Student: The target is a PfkB family carbohydrate kinase from Streptomycetaceae, possibly just one domain of it: MNTTAHEGGYDILVAGGAGVDTIVRVPELQVPPGDSLSVPPVRDYVAHTGNGVARGAHALGLATKFIDFLGDDVQGQQILAAYAADGLDFSHVVSPHGTPRGVNLVEAPGPPEAV

The starting design is a 64-residue minibinder: MIIEVEELLERLEKGEYNEKLKKKFNGKEVDFLVIPKDLVEEEGDKFYIDIDELAKNDNIVIAR

Co-folded model of the target and the binder:
């Protein structure tokens, strides 16, 4: 029981929706021409909707199996490490297209339109 | 009609739907599936689902 409960030991299968979001916090959404914008430290997060559902269900105590495609890349390893730390039952196939990624520019809370 | 879940996900991401899946998903891009255990058959390291059961099951969650 304790060592081989994967089959028959889950209530739902979540398939797809793992990825890594890069969130860049900017004071404004416009960069001056020919220049660069200094920002607070940029962070990558294990994210995407299936990730949220699978990790949420698991955290609430629902027996969850999660499967997806991941790249053989840094982002795939970040995901694997996060899911291992959560104890989430996750399996994957290597995708030649890489791990899904989002890049989000987020204005700091407040009024960035005053440029 | 039995299909491997990973192949199903790949087809749905490409918008390659058969007639029953078109009705179920209305041609939407699908990022992920939530499938009740009762609809899944596991063989080795692979998971399979009957498309006919998928198409008529209201408890399956999709994104997009």
């Amino acid at each position: 029981m304790n060592t081989t409960a994967h089959e028959g030991g889950y209530d739902i299968l979540v398939a797809g929706g793992a990825g890594v979001d890069t969130i860049v916090r900017v004071p404004e959404l416009q960069v001056p021409p020919g220049d660069s914008l200094s920002v607070p430290p940029v962070r990558d997060y294990v994210a995407h909707t299936g990730n949220g559902v699978a990790r949420g269900a698991h955290a609430l105590g629902l027996a969850t199996k999660f499967i997806d495609f991941l790249g053989d890349d840094v982002q795939g390893q970040q995901i694997l490490a996060a899911y291992a730390a959560d104890g989430l039952d996750f399996s994957h196939v290597v995708s030649p297209h890489g791990t899904p990624r989002g890049v989000n520019l987020v204005e700091a809370p407040g009024p960035p339109e005053a440029v | 009609m039995i299909i491997e879940v990973e192949e199903l996900l790949e087809r749905l991401e490409k918008g390659e739907y058969n007639e029953k899946l078109k009705k179920k998903f209305n041609g939407k891009e699908v990022d992920f599936l939530v499938i009740p255990k009762d609809l899944v058959e596991e063989e080795g390291d692979k998971f399979y689902i009957d498309i006919d059961e998928l198409a008529k099951n209201d408890n399956i969650v999709i994104a997009r």

What is the site like?

Tutor: It centres on the target's strand from Ile12 to Ala15, with loop residues at either end. Nearby are strand residues Lys65, Ile67 and Phe69, and a helix bearing Thr49, Gly50 and Val53. Every structure and binding effect here is computed, not measured. The starting design, our first parent sequence, has no reliable placement on the target.

Student: How does binding change with valine in place of the binder's Leu9, serine in place of Asp31 and alanine in place of Val40?

Tutor: Predicted binding erodes. These substitutions shrink side chains in the first helix, second strand and a loop, but without a dependable pose, contacts cannot explain the loss.

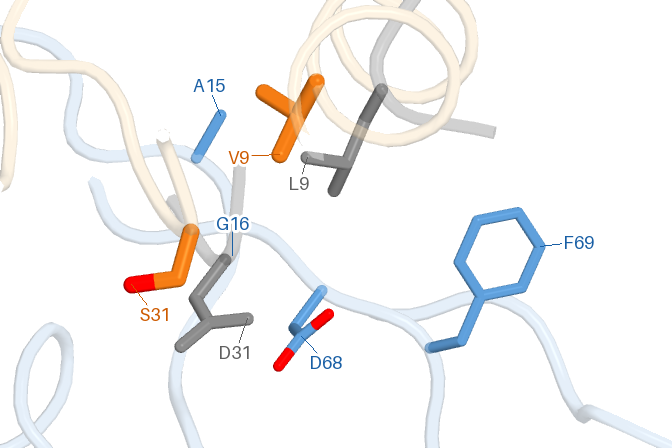
Binder Ser31 and Val9 with target Ala15, Gly16, Asp68 and Phe69; close-ups show old side chains gray, new ones orange and target residues blue. These views use one predicted model apiece and draw its polar contacts as dashes; the text goes by what most predictions agree on, which may be fewer bonds.

Student: Does the binder attach better with serine in place of Val5 and histidine in place of Phe47?

Tutor: No, about as before in the prediction. Both positions, in the first helix and fourth strand, become more polar, and the placement stays uncertain.

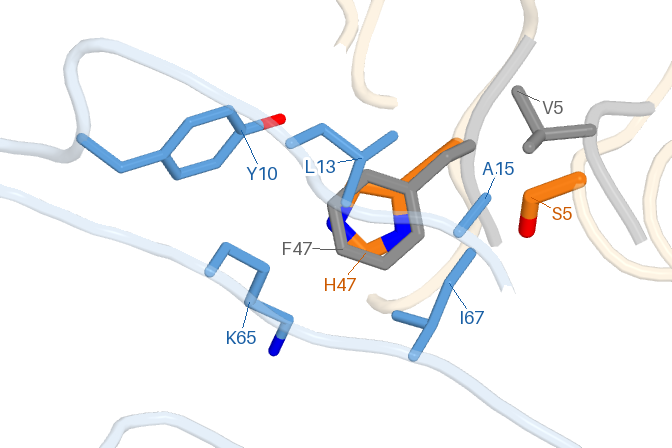
Binder His47 and Ser5 with target Tyr10, Leu13, Lys65 and Ile67.

Student: Should glutamine in place of Asp31 and phenylalanine in place of Leu33 go into affinity maturation?

Tutor: They are optional; predicted binding seems unaffected. The second strand loses a charge and gains a ring without settling the pose, so the parent sequence stays.

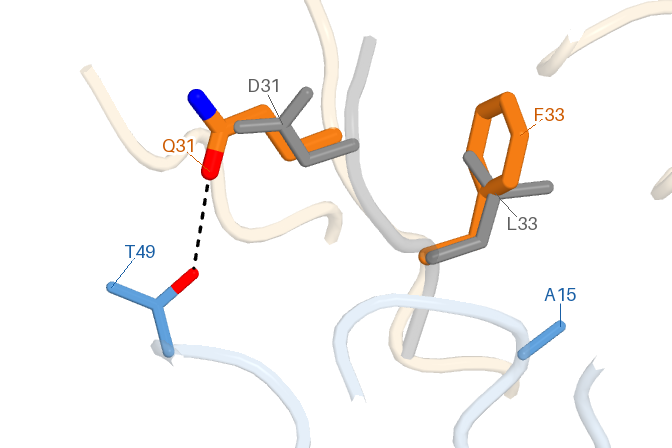
Binder Gln31 and Phe33 with target Ala15 and Thr49.

Student: Do isoleucine in place of Val5, glutamate in place of Val34 and arginine in place of Lys37 sacrifice binding strength?

Tutor: Yes, predicted strength falls. Glutamate puts a charge in a hydrophobic stretch of strand, which may hurt, though there are no trustworthy contacts to check.

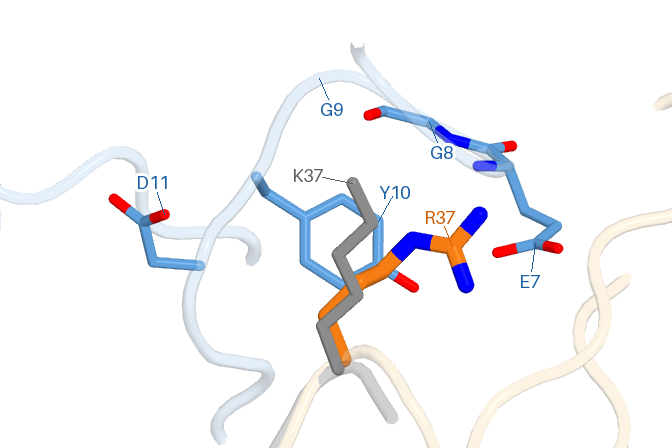
Binder Arg37 with target residues Glu7 through Asp11.

Student: Is the variant with alanine in place of Val5, isoleucine in place of Leu9 and methionine in place of Ile35 predicted to bind more strongly?

Tutor: No, it appears to bind more weakly. All three stay nonpolar but change shape, and the unsettled pose leaves the cause open.

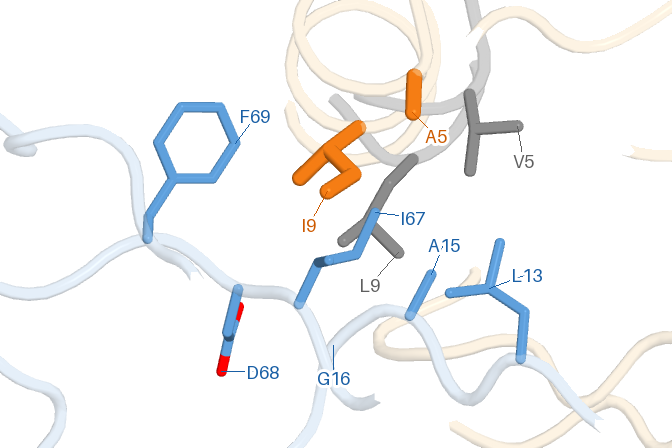
Binder Ile9 and Ala5 with target Leu13, Ala15, Ile67 and Phe69.

Student: How would leucine in place of Lys37 and phenylalanine in place of Glu42 change the interaction?

Tutor: They are predicted to weaken it. Two charges, in a loop and the third strand, become hydrophobic groups, yet no clear interface forms.

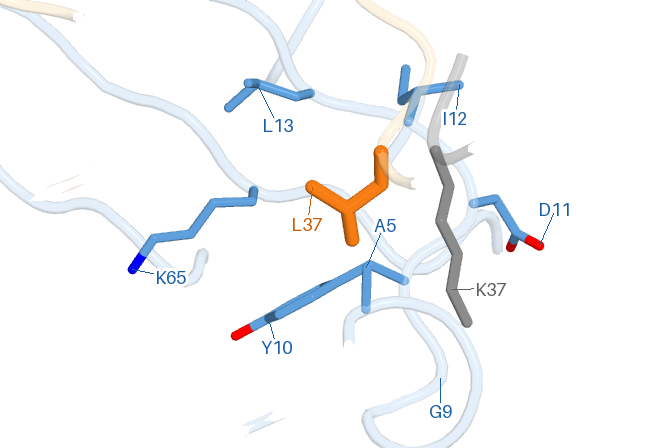
Binder Leu37 with target Tyr10, Asp11, Leu13 and Lys65.

Student: What do asparagine in place of Asp31 and leucine in place of Val40 do to binding?

Tutor: They leave predicted binding as it is. Both are conservative, removing a charge and adding a carbon, and the binder remains unplaced.

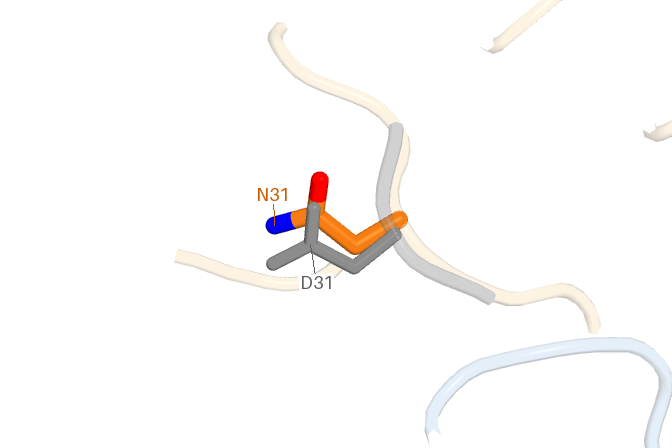
Binder Asn31, with no target residue close enough to draw.

Student: Is attachment better with isoleucine in place of Val34 and leucine in place of Lys37?

Tutor: No, the modelled binder attaches less well, again without a firm pose. Every variant replacing Lys37 has done worse, although other substitutions always came along.

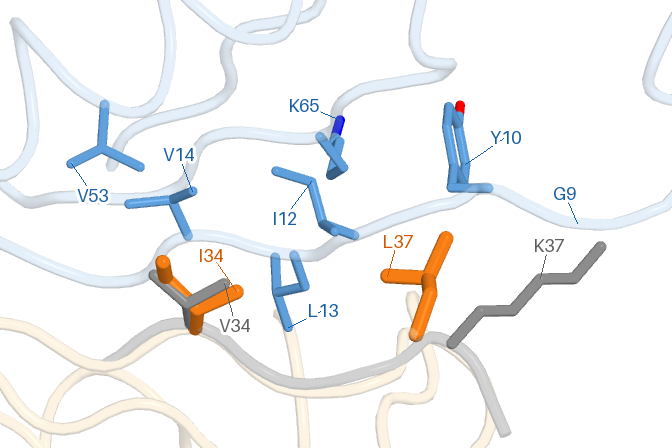
Binder Leu37 and Ile34 with target Tyr10, Ile12, Val14 and Val53.

Student: Should we carry forward tyrosine in place of Leu9, leucine in place of Phe32 and arginine in place of Leu33?

Tutor: No, they seem to undermine predicted binding. The helix gains a ring while the strand loses one and gains a charge. No reliable contacts show which matters.

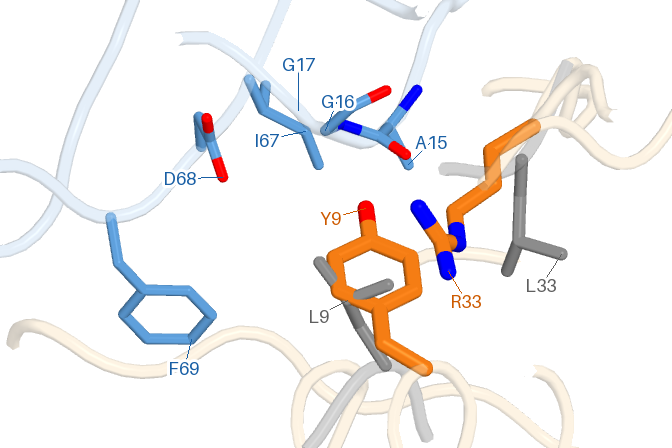
Binder Tyr9 and Arg33 with target Ala15, Gly16, Ile67 and Phe69.

Student: Is strength sacrificed with proline in place of Asn18 and isoleucine in place of Leu33?

Tutor: No, predicted strength improves, and a credible pose emerges. Binder Ile33 forms a backbone hydrogen bond with target Ala15, as paired strands do, while Pro18 sits in a loop with no lasting target contact. Isoleucine's branching near the backbone favors strands, and proline stiffens loops, so either could help. Both enter the parent sequence.

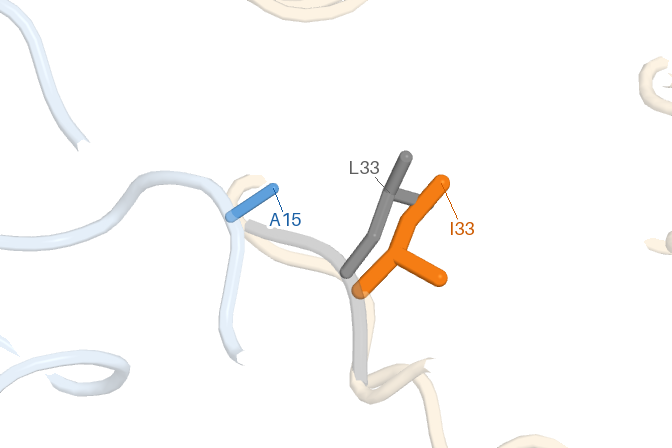
Binder Ile33 with target Ala15.

Student: Is stronger binding predicted with leucine in place of Phe32 and phenylalanine in place of Pro36?

Tutor: No, it appears far weaker, and the pose becomes unreliable again. Binder Phe32 rests against target Gly16, Thr49, Gly50 and Val53 in the parent sequence, while Pro36 grazes target Asp11. Glycines leave room for a flat ring, which leucine may fill poorly, but losing proline could also disturb the strand's end.

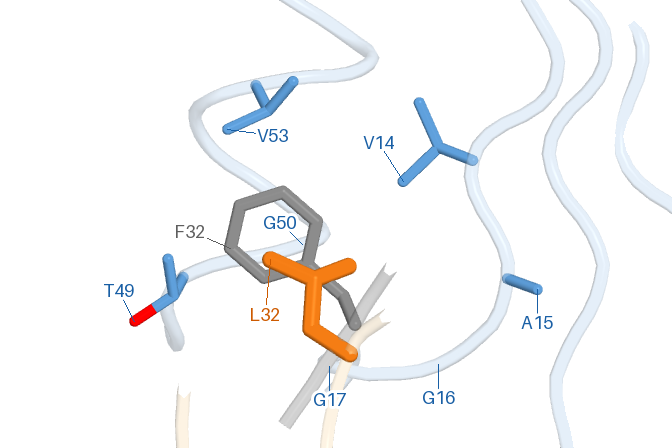
Binder Leu32 with target Gly16, Thr49, Gly50 and Val53.

Student: How would methionine in place of Leu12 and alanine in place of Glu13 affect the interaction?

Tutor: They would strengthen it, by prediction, and both are kept. In the first helix, Met12 only brushes target Ala15, as leucine does, and Ala13 gives up a faint contact with target His97. The gains lie elsewhere: binder Asp31 hydrogen-bonds to target Thr49, Phe32 meets target Val14, and Phe47 meets target Leu13. That suggests a subtle reseating of the binder.

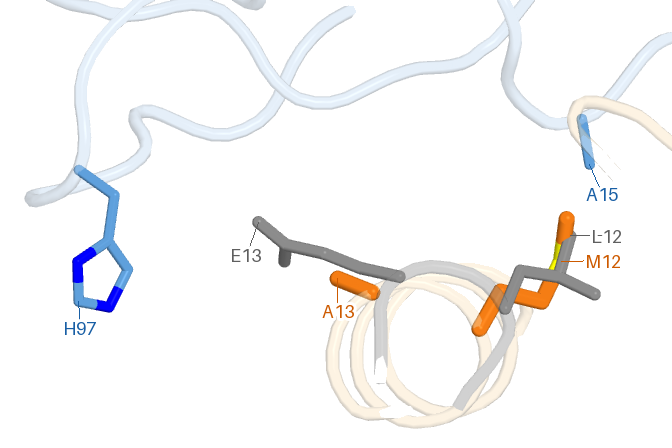
Binder Ala13 and Met12 with target Ala15 and His97.

Student: Explain how glutamate in place of Asp38, glutamine in place of Glu42 and glycine in place of Ala63 change binding.

Tutor: They boost predicted binding and join the parent sequence. Loop position 38 has no steady contact either way. Gln42 trades a hydrogen bond to the target's Gly8 backbone for a light touch on target Tyr10, and Gly63 loses a slight contact with target Thr49.

Elsewhere, binder Val34 takes over from Phe32 against target Val14, and the Arg64 backbone replaces Asp31 in bonding to target Thr49. Perhaps glycine lets the tail fit better, but this exchange does not clearly explain the gain.

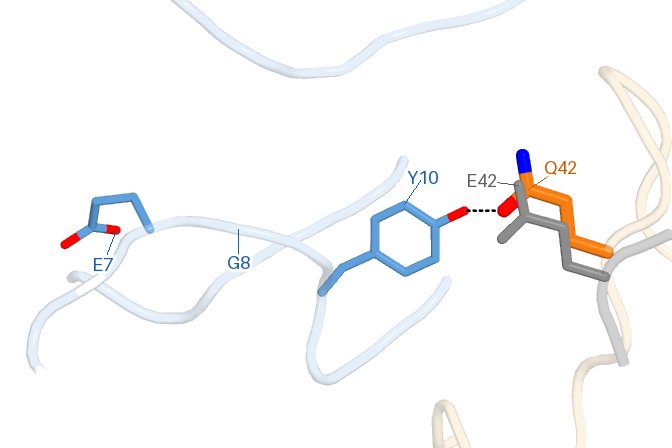
Binder Gln42 with target Glu7, Gly8 and Tyr10.

Student: Does it attach better with histidine in place of Phe32 and methionine in place of Phe47?

Tutor: No, it is predicted to attach less well. His32 keeps the ring's contacts and adds hydrogen bonds to target Thr49 and the target's Gly50 backbone. However, Met47 loses target Tyr10, and binder Arg64 loses its bond to target Thr49. Burying a polar ring means shedding water, so new hydrogen bonds need not bring a net gain.

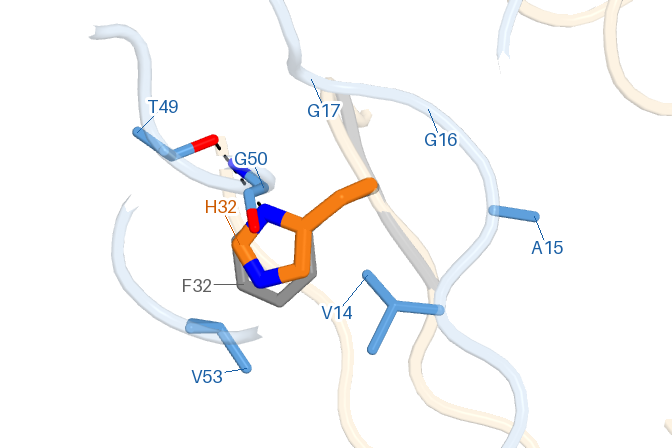
Binder His32 with target Gly16, Thr49, Gly50 and Val53.

Student: Should threonine in place of Asp31, leucine in place of Ile35 and alanine in place of Phe47 go into affinity maturation?

Tutor: No, they seem to undermine predicted binding severely. Thr31 and Leu35 keep their backbone bonds to target Gly17 and Leu13. But where Phe47 covers target Tyr10, Leu13, Lys65 and Ile67, alanine hardly reaches Ile67, probably leaving a hollow. Binder Glu6 also leaves target Phe69, Val34 leaves target Val14, and Lys37 loses its backbone bond with target Asp11.

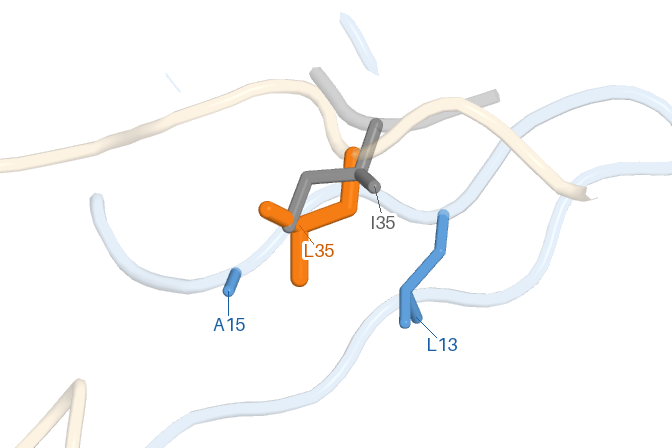
Binder Leu35 with target Leu13 and Ala15.

Student: Do glutamate in place of Phe32, leucine in place of Ile33 and tyrosine in place of Phe47 cost strength?

Tutor: Yes, a great deal of predicted strength. Leu33 and Tyr47 preserve their positions' contacts, whereas Glu32 loses target Val53 and brings a charge to a largely nonpolar patch, a plausible cause. Binder Val40 gains target Tyr10, but Glu6 parts from target Phe69 and Arg64 loses its bond to target Thr49.

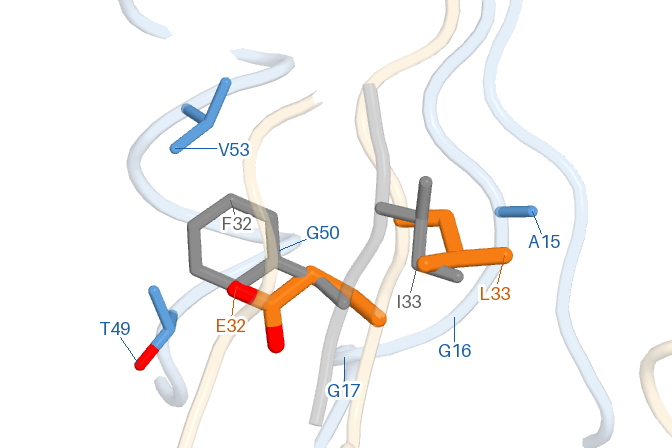
Binder Glu32 and Leu33 with target Ala15, Gly16, Thr49, Gly50 and Val53.

Student: Is the variant with threonine in place of Glu4, glutamine in place of Lys28 and valine in place of Ile62 predicted to bind more strongly?

Tutor: Yes, it appears to, and it becomes the parent sequence. None of these positions holds a steady target contact before or after, so contacts give no explanation. Threonine and valine suit the strands they occupy and might steady the fold.

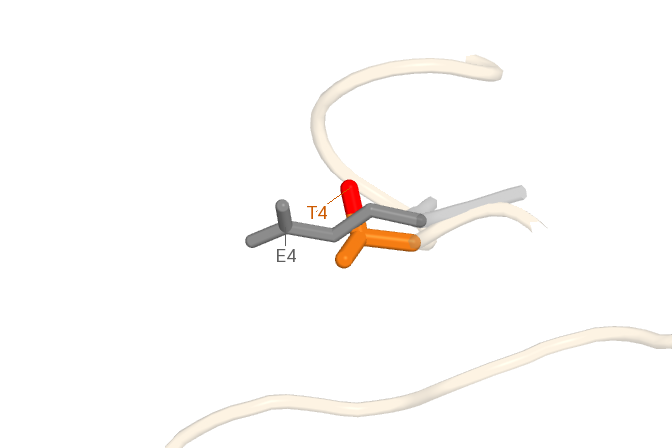
Binder Thr4, with no target residue close enough to draw.

Student: How would phenylalanine in place of Leu9 and tyrosine in place of Phe32 change the interaction?

Tutor: They would greatly weaken it in the model. Leu9 nestles against target Ala15, Ile67, Asp68 and Phe69; phenylalanine gains target Gly16 but loses Ile67 and Asp68. Tyr32 keeps the ring's contacts and also reaches target Gly16. Binder Val5 loses target Ile67, and Phe47 loses target Tyr10, as though the added bulk shifts the binder out of its seat.

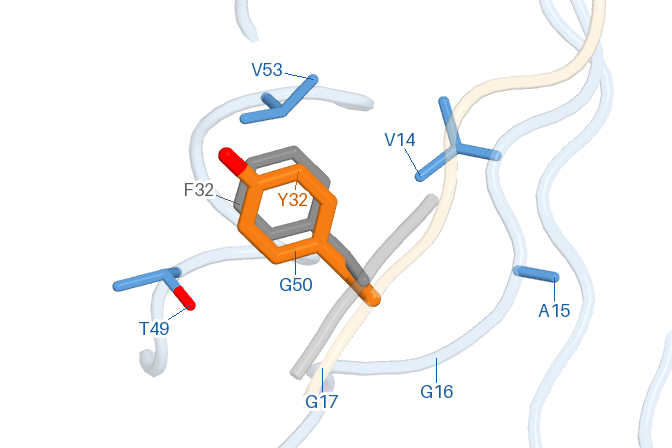
Binder Tyr32 with target Gly16, Thr49, Gly50 and Val53.

Student: What do leucine in place of Ile35 and serine in place of Gly44 do to binding?

Tutor: They erode predicted binding sharply. Leu35 still packs against and backbone-bonds with target Leu13, while Ser44, in a loop, loses a faint contact with target Glu7. Binder Phe32 gains target Gly16, but Val5 loses target Leu13 and Lys37 loses its backbone bond with target Asp11. That bond vanishes in both Leu35 variants, hinting that isoleucine holds the strand in shape, although serine could also strain the loop.

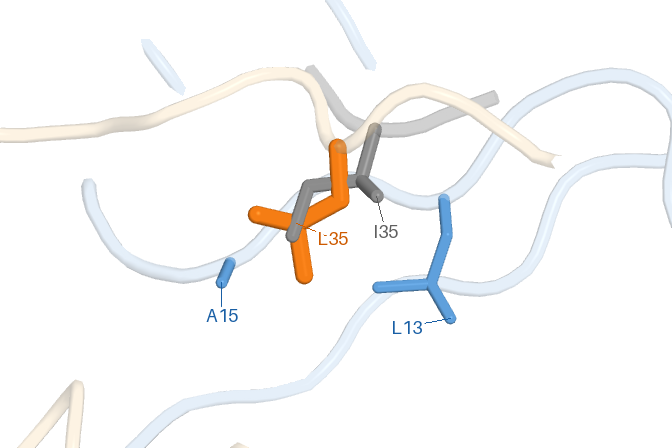
Binder Leu35 with target Leu13 and Ala15.

Student: Which design comes out best overall?

Tutor: The one carrying Thr4, Met12, Ala13, Pro18, Gln28, Ile33, Glu38, Gln42, Val62 and Gly63. Its predicted binding is far better than the start's, with a confidently modelled interface: MIITVEELLERMAKGEYPEKLKKKFNGQEVDFIVIPKELVEQEGDKFYIDIDELAKNDNIVVGR

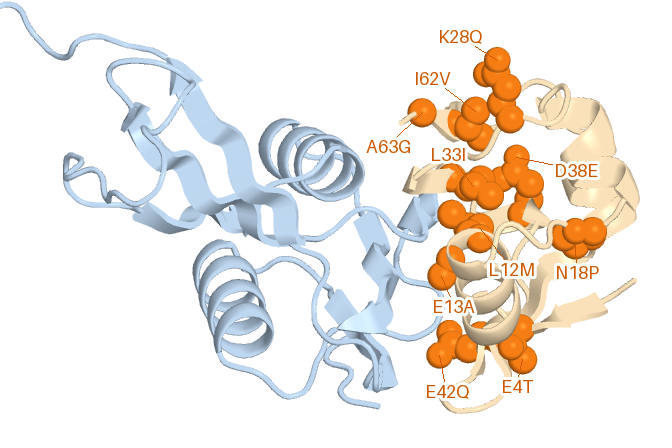
The final complex, with the target pale blue, the binder pale orange and side chains that differ from the start as orange spheres.

Student: So what does this target want from a binder?

Tutor: The predictions favor a paired strand, with binder positions 31, 33, 35 and 37 making backbone bonds to target Gly17, Ala15, Leu13 and Asp11. They favor isoleucine at 33 and 35, valine at 34 against target Ile12 and Val14, and lysine at 37, lying along target Tyr10 and Asp11.

Around that strand they favor fitted hydrophobic side chains: binder Phe32 against the target's helix, Phe47 over target Tyr10, Leu13, Lys65 and Ile67, and Val5 and Leu9 beside target Ile67. Binder Glu6 and Glu10 border target Phe69.

They argue against polar, charged or smaller residues at 32, shrinking 47, an aromatic ring at 9 and leucine at 35. Since substitutions always come in groups, each individual preference remains an inference.